The target is an HTH cro/C1-type domain-containing protein from Alphaproteobacteria. Its binding site is a mostly helical surface, with hydrophobic and acidic side chains bordered by loops.

Target sequence: MQNKSKSQTTTNPDWLHNSHAGELLLSEFMEPLGMDAAALAKALGVSARQIQAVIDGDADMDADLDLRLARYFRMSEGFFLGLQLDYELLEAKRVLNGELDRIVPRAA

The binder is a nanobody with this starting sequence: QLQLVESGGGLVQPGGSLRLSCEASGFTDSGLDVGWYRQAPGKQRELVAFITILGGRLYADSVKGRFTISRDNAKNTVYLQMNSLRPEDTAIYYCAAHASPPGKFVSYWGKGTPVTVSS

Backbone model:
């Protein structure tokens, strides 16, 4: 049985960390094709500096870039923006550290 | 340590449906970024559906409207409901979980579950 070695203390919170959209772009789209930032920038008609900043996590994914990436990699429009949105919400929740619990939801 | 097990593959006629399951163990129940990928013989692996930790659902154009990704956090399981199956959907389907420990990006892969859509 696969469960004989289970341990609740072996959970690593870093494994649950939301990935920045640029990390997924690099690891799951660019690297399998042997693409660097310059090659992708040329294919998309954008600057290599913009691509490098996004994959380094130094710049946000924006709508213009999402549309170019979605067309190039044949993903639905909004795919990469959705990754960015999820990243930002998770990071904000970590900084808030339970502060949201002090806000009482408006009665519906 | 993180382990992923796919199930639910099989042989199905065109127009049919299958539900794939990806059960994860070795982590808390707070969820993961999970992608379903597929690889047909002689072709590159491709991402077909992705579900984020917060429940965003994202699809490749080729499956949008036919496939639905979902998650049951109580069971640590991600599903891929595949409807209106076509022969070109024939592939080995893999789930992968993605994590970003500080300073690196790590992906964990299941062993795959074969899906055959025969005309």
């Amino acid at each position: 049985m696969q469960n004989k070695s289970k341990s609740q203390t072996t959970t690593n919170p870093d494994w649950l960390h939301n990935s920045h959209a640029g990390e997924l772009l690099l690891s799951e789209f660019m690297e399998p094709l042997g693409m660097d930032a310059a090659a992708l920038a040329k294919a998309l008609g954008v600057s290599a500096r913009q691509i490098q900043a996004v994959i380094d996590g130094d710049a946000d994914m924006d709508a213009d870039l999402d549309l170019r990436l979605a067309r190039y990699f044949r993903m639905s429009e909004g795919f990469f923006l959705g990754l960015q949105l999820d990243y930002e919400l998770l990071e904000a929740k970590r900084v808030l550290n339970g502060e949201l619990d002090r806000i009482v939801p408006r009665a519906a | 340590q993180l382990q992923l097990v796919e199930s639910g593959g099989g042989l199905v006629q065109p127009g049919g449906s299958l539900r794939l399951s990806c059960e994860a163990s070795g982590f808390t129940d707070s969820g993961l970024d999970v992608g379903w990928y597929r690889q047909a013989p002689g072709k590159q692996r491709e991402l077909v559906a992705f579900i984020t930790i917060l429940g965003g659902r994202l699809y490749a154009d080729s499956v949008k409207g036919r496939f639905t990704i979902s998650r049951d956090n109580a069971k640590n399981t991600v599903y891929l409901q595949m409807n209106s199956l076509r022969p070109e959907d024939t592939a080995i389907y893999y789930c992968a979980a993605h994590a970003s420990p500080p300073g690196k990006f790590v992906s964990y892969w299941g062993k795959g579950t074969p899906v055959t859509v025969s005309s």

Numbering runs sequentially along each chain, with no antibody scheme. All structures here are predicted, and each verdict on binding is computed from them, not measured.

At the start, binder CDR2 and nearby framework residues sit mainly against the target stretch from R74 to L90, while CDR3 meets the stretch from D14 to E28. Each trial alters the parent, meaning the best design so far.

## Trial 1: positions 59 and 100

What happens when the binder takes Y to L at position 59 and S to H at position 100? Predicted affinity is lower, so the parent stays. In CDR2, Y59 hydrogen bonds to target S76 through its backbone, while S100 in CDR3 bonds to target S19 and E23. The variant cannot be placed reliably, and either swap could be responsible.

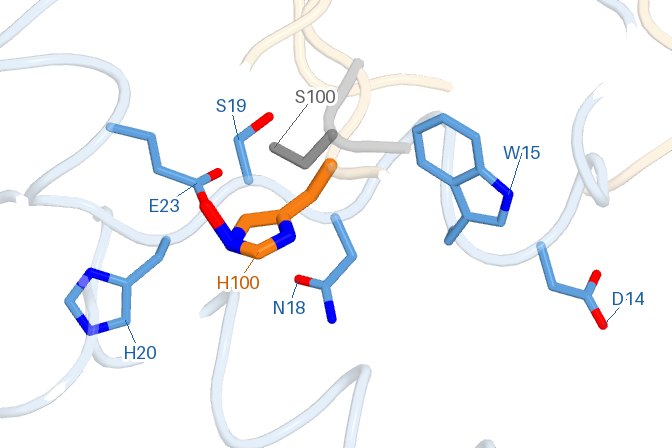
S to H at position 100 near target S19 and E23, with the old side chain gray, the new one orange and target residues blue. Each close-up shows one of several predicted models, with close polar atoms joined by dashes; the description keeps to bonds found in a majority of the models.

## Trial 2: positions 52 and 59

How does the binder fare with T to V at position 52 and Y to K at position 59? It has lower predicted affinity, and neither swap is kept. In CDR2, T52 touches and hydrogen bonds to target D86. Valine lacks its hydroxyl, while lysine puts a charge beside the backbone link to target S76. Without a dependable pose, neither cause is established.

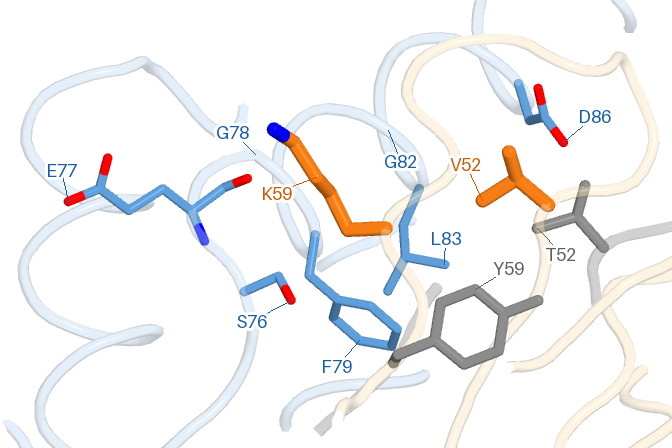
T to V at position 52 and Y to K at position 59, with target S76, F79 and D86.

## Trial 3: position 54

What does L to V at position 54 do? It lowers predicted affinity and is dropped. Binder L54, in CDR2, rests against target D86 and L89, and its backbone bonds to that aspartate. The shorter valine may not reach as well, though its placement is uncertain.

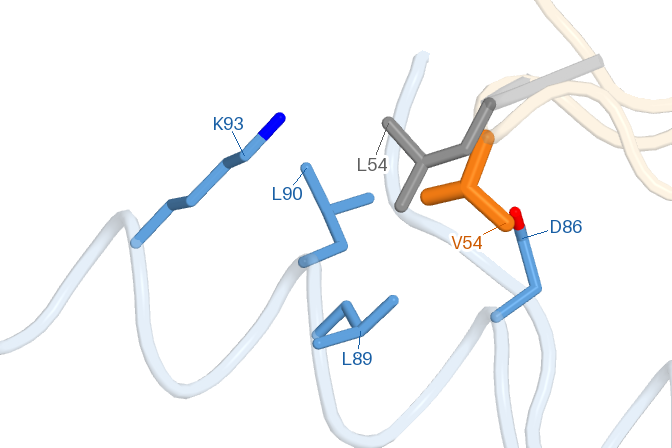
L to V at position 54, overlaid on the parent's pose beside target D86, L89 and L90.

## Trial 4: positions 54 and 101

What about L to K at position 54 with P to Y at position 101? Predicted affinity is lower, leaving the parent in place. Lysine would bring a charge to hydrophobic target L89, and tyrosine replaces a rigid CDR3 proline that only grazes target D14. Either could matter, and no trustworthy pose settles it.

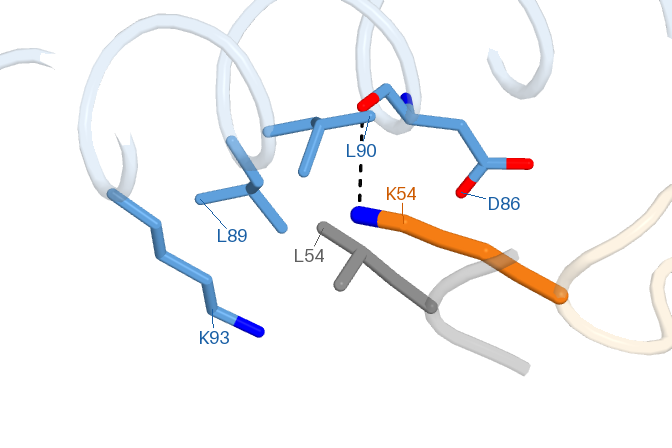
L to K at position 54, with target D86, L89, L90 and K93.

## Trial 5: positions 52 and 100

What follows from T to Y at position 52 and S to H at position 100? Predicted affinity is about the same, and the parent is retained. Large rings replace the small hydrogen-bonding partners of target D86, S19 and E23, but the pose is too uncertain to explain the tolerance. Neither original side chain appears strictly required.

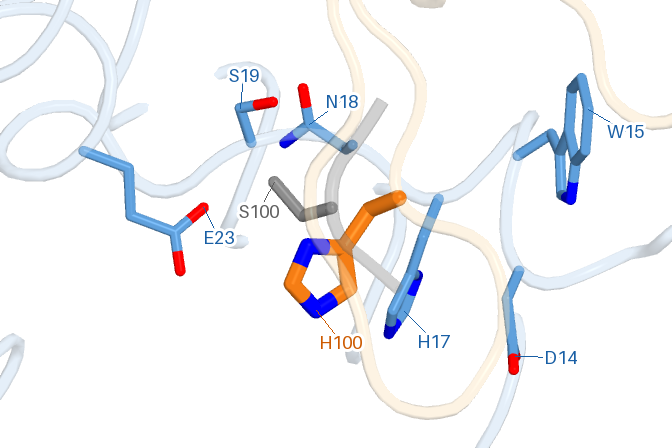
S to H at position 100, overlaid on the parent's pose near target H17, S19 and E23.

## Trial 6: position 53

How does I to H at position 53 compare with the parent? Its predicted affinity is lower, so it is set aside. In CDR2, I53 lies against target N18 and L90. A polar ring may suit that leucine less well, although the new contacts are unresolved.

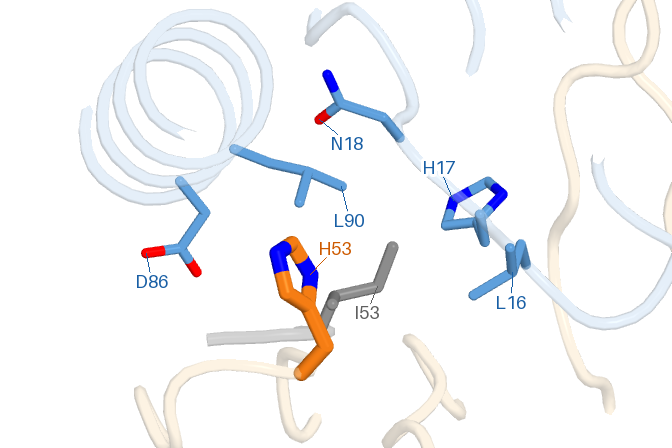
I to H at position 53, with target N18, D86 and L90.

## Trial 7: position 107

What is the effect of S to Y at position 107? The swap lowers predicted affinity and is not kept. Binder S107, in CDR3, only brushes target E28. There may be too little room for tyrosine, but no reliable pose confirms this.

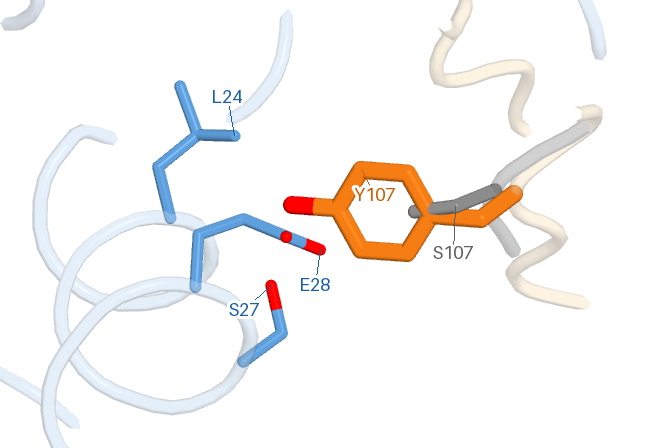
S to Y at position 107, overlaid on the parent's pose near target L24, S27 and E28.

## Trial 8: position 98

Where does H to L at position 98 leave the binder? Predicted affinity falls, and histidine stays. This CDR3 residue contacts both L24 and E28 of the target. A polar ring may suit that hydrophobic and acidic pair better than leucine, whose own placement is unclear.

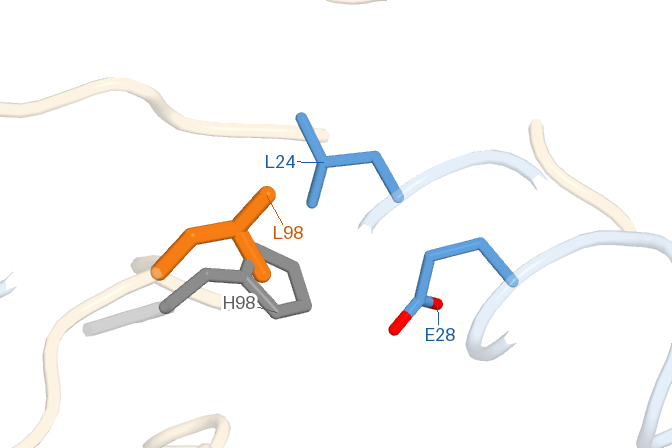
H to L at position 98, with target L24 and E28.

## Trial 9: position 105

What comes of F to W at position 105? Predicted affinity is essentially unchanged, so the parent stands. Both CDR3 rings lie against target S19, E23, L24 and S27, and tryptophan adds a hydrogen bond to that last serine. The pose shifts, and binder Q1 meets target T9. Extra contacts need not improve a design.

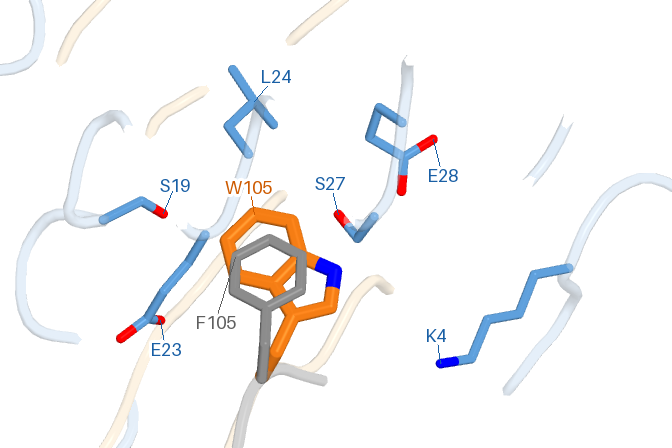
F to W at position 105, with target S19, E23, L24 and S27.

## Trial 10: position 102

How does the binder respond to P to E at position 102? Predicted affinity is higher, and this variant becomes the parent. The CDR3 proline touches target D14, whereas glutamate finds no lasting partner. Elsewhere, binder L58 gains contact with target G82. Removing proline may let the binder settle differently, but the local contacts do not explain the gain.

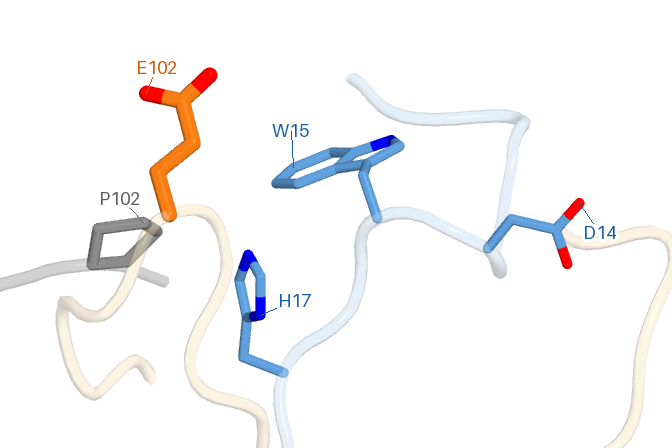
P to E at position 102, with target D14, W15 and H17.

## Trial 11: positions 53 and 59

What if the parent takes I to F at position 53 and Y to F at position 59? Predicted affinity is far lower, and both swaps are discarded. In this parent, I53 touches target L90 and bonds through its backbone to target D86. Phenylalanine adds bulk there, while position 59, next to target S76, loses a hydroxyl. With no credible pose, the loss cannot be assigned to either.

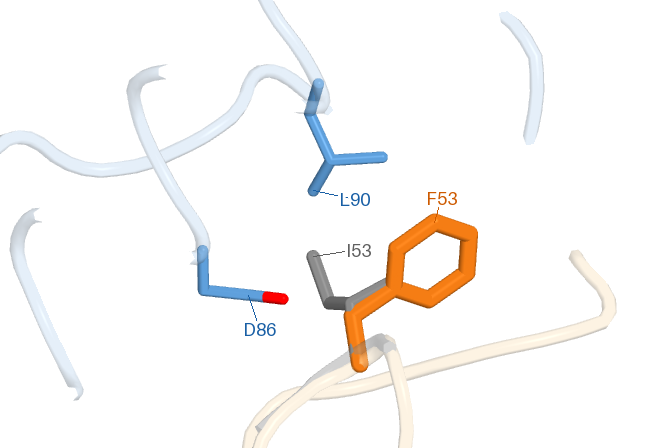
I to F at position 53, overlaid on the parent's pose beside target D86 and L90.

## Trial 12: positions 59 and 99

What results from Y to L at position 59 with A to V at position 99? The pair gives much lower predicted affinity, so the parent remains. In CDR3, A99 lightly touches target H17 and S19, where valine might crowd the loop. Leucine could keep the backbone bonds to target S76, but tyrosine may help position that backbone. Both ideas are tentative, since the pose is unresolved.

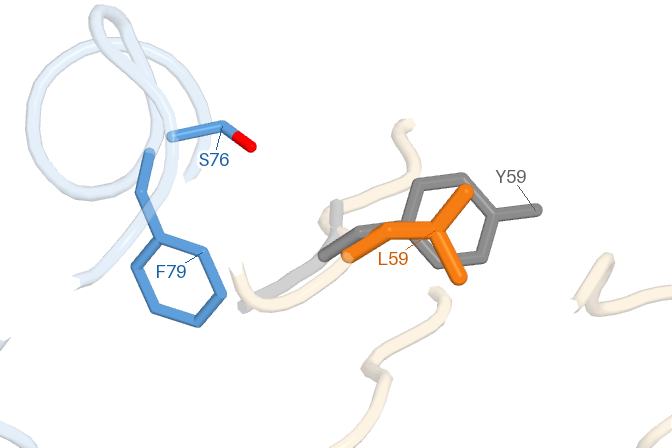
Y to L at position 59, overlaid on the parent's pose near target S76 and F79.

## Trial 13: positions 56 and 106

What do G to R at position 56 and V to T at position 106 do together? Predicted affinity is far higher, and both pass into the new parent. In CDR2, G56 has no stable partner, but arginine lies along target G82, L85 and D86 and forms a salt bridge with the aspartate. Position 106, in CDR3, has no persistent target contact before or after.

Binder S107 gains a hydrogen bond to target E28, which binder W109 now touches too. Binder D33 no longer sits near the like charge of target D86, and backbone bonds from binder L54 and S100 to target D86 and H17, respectively, disappear. The salt bridge is a plausible contributor, but neither swap is tested alone.

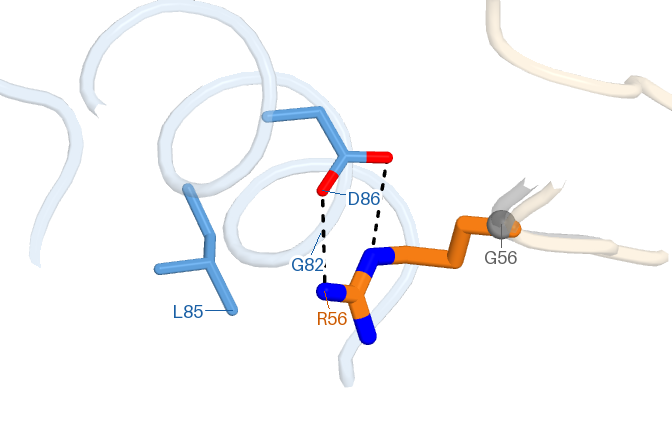
G to R at position 56, with target G82, L85 and D86.

## Trial 14: position 32

How does L to Y at position 32 turn out? Predicted affinity holds roughly level, and the parent keeps leucine. The CDR1 contact with target H17 is lost, as is the bond from binder S107 to target E28, suggesting that neither is decisive.

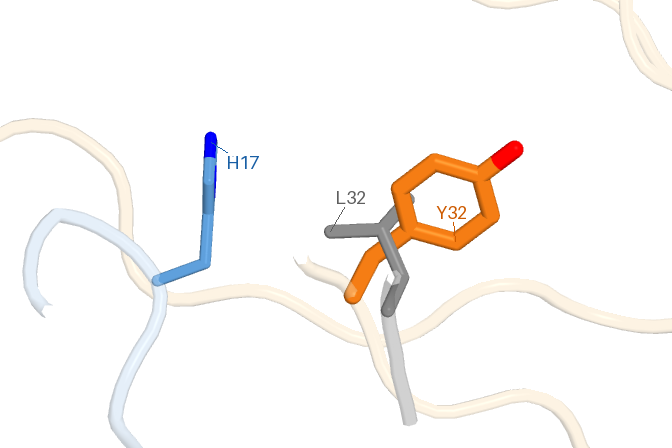
L to Y at position 32, with target H17.

## Trial 15: position 58

What happens with L to M at position 58? Lower predicted affinity leaves the parent unchanged. In CDR2, L58 covers target F79 and L83, while methionine retains only the phenylalanine. Binder R56 also loses packing against target L85 and D86, as does binder A60 against target M75. Branched leucine may fill this hydrophobic patch better and steady its neighbours.

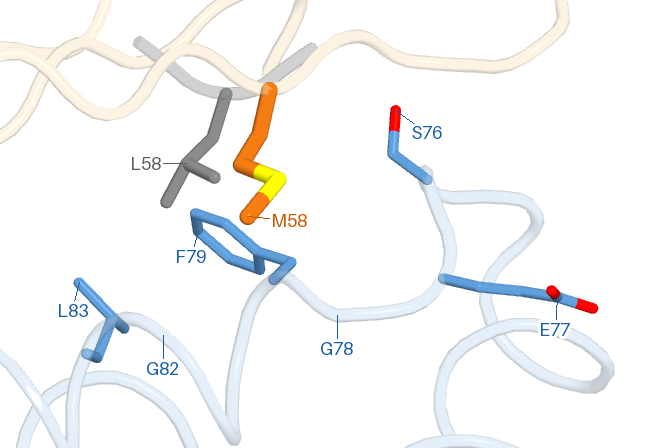
L to M at position 58, with target F79, G82 and L83.

## Trial 16: position 57

What does R to A at position 57 bring? Predicted affinity is higher, and the swap is kept. Neither CDR2 residue touches the target consistently, so contacts do not explain the result. An effect on loop shape or charge is possible.

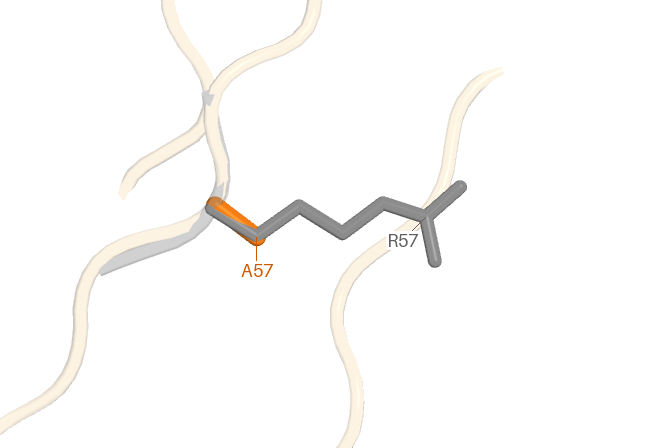
R to A at position 57, with no target residue near enough to be drawn.

## The resulting design

The best design comes from trial 16 and carries R56, A57, E102 and T106. Its predicted affinity is far higher than the starting design's, and its interface is modelled with confidence.

Final sequence: QLQLVESGGGLVQPGGSLRLSCEASGFTDSGLDVGWYRQAPGKQRELVAFITILGRALYADSVKGRFTISRDNAKNTVYLQMNSLRPEDTAIYYCAAHASPEGKFTSYWGKGTPVTVSS

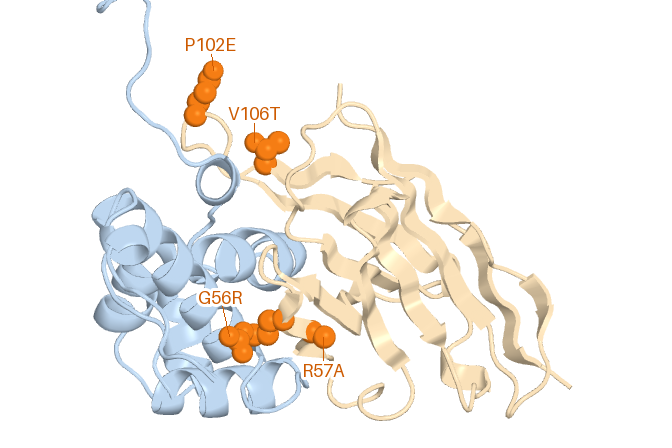
The whole final complex, with the target pale blue, the binder pale orange and side chains that differ from the start as orange spheres.

## What the target wants

The predictions favor hydrophobic cover for target F79 and L83, supplied by binder L47, F50 and L58, and aliphatic side chains at binder 53 and 54 against target L89 and L90. Target D86 takes a hydrogen bond from binder T52 and a salt bridge from binder R56, which is tested only alongside T106. The backbones of binder Y59 and D61 bond to target S76 and R74.

Around target L24 and E28, the favored design has histidine at binder 98 and an aromatic ring at 105, with framework R45 pairing with the glutamate. Away from direct contact, the predictions prefer alanine to arginine at binder 57 and glutamate to proline at 102.

In the binder, they disfavor histidine at 53, valine at 54, methionine at 58, leucine at 98 and tyrosine at 107. Keeping Y59 is also prudent: every variant replacing it has lower predicted affinity, although each carries a second swap.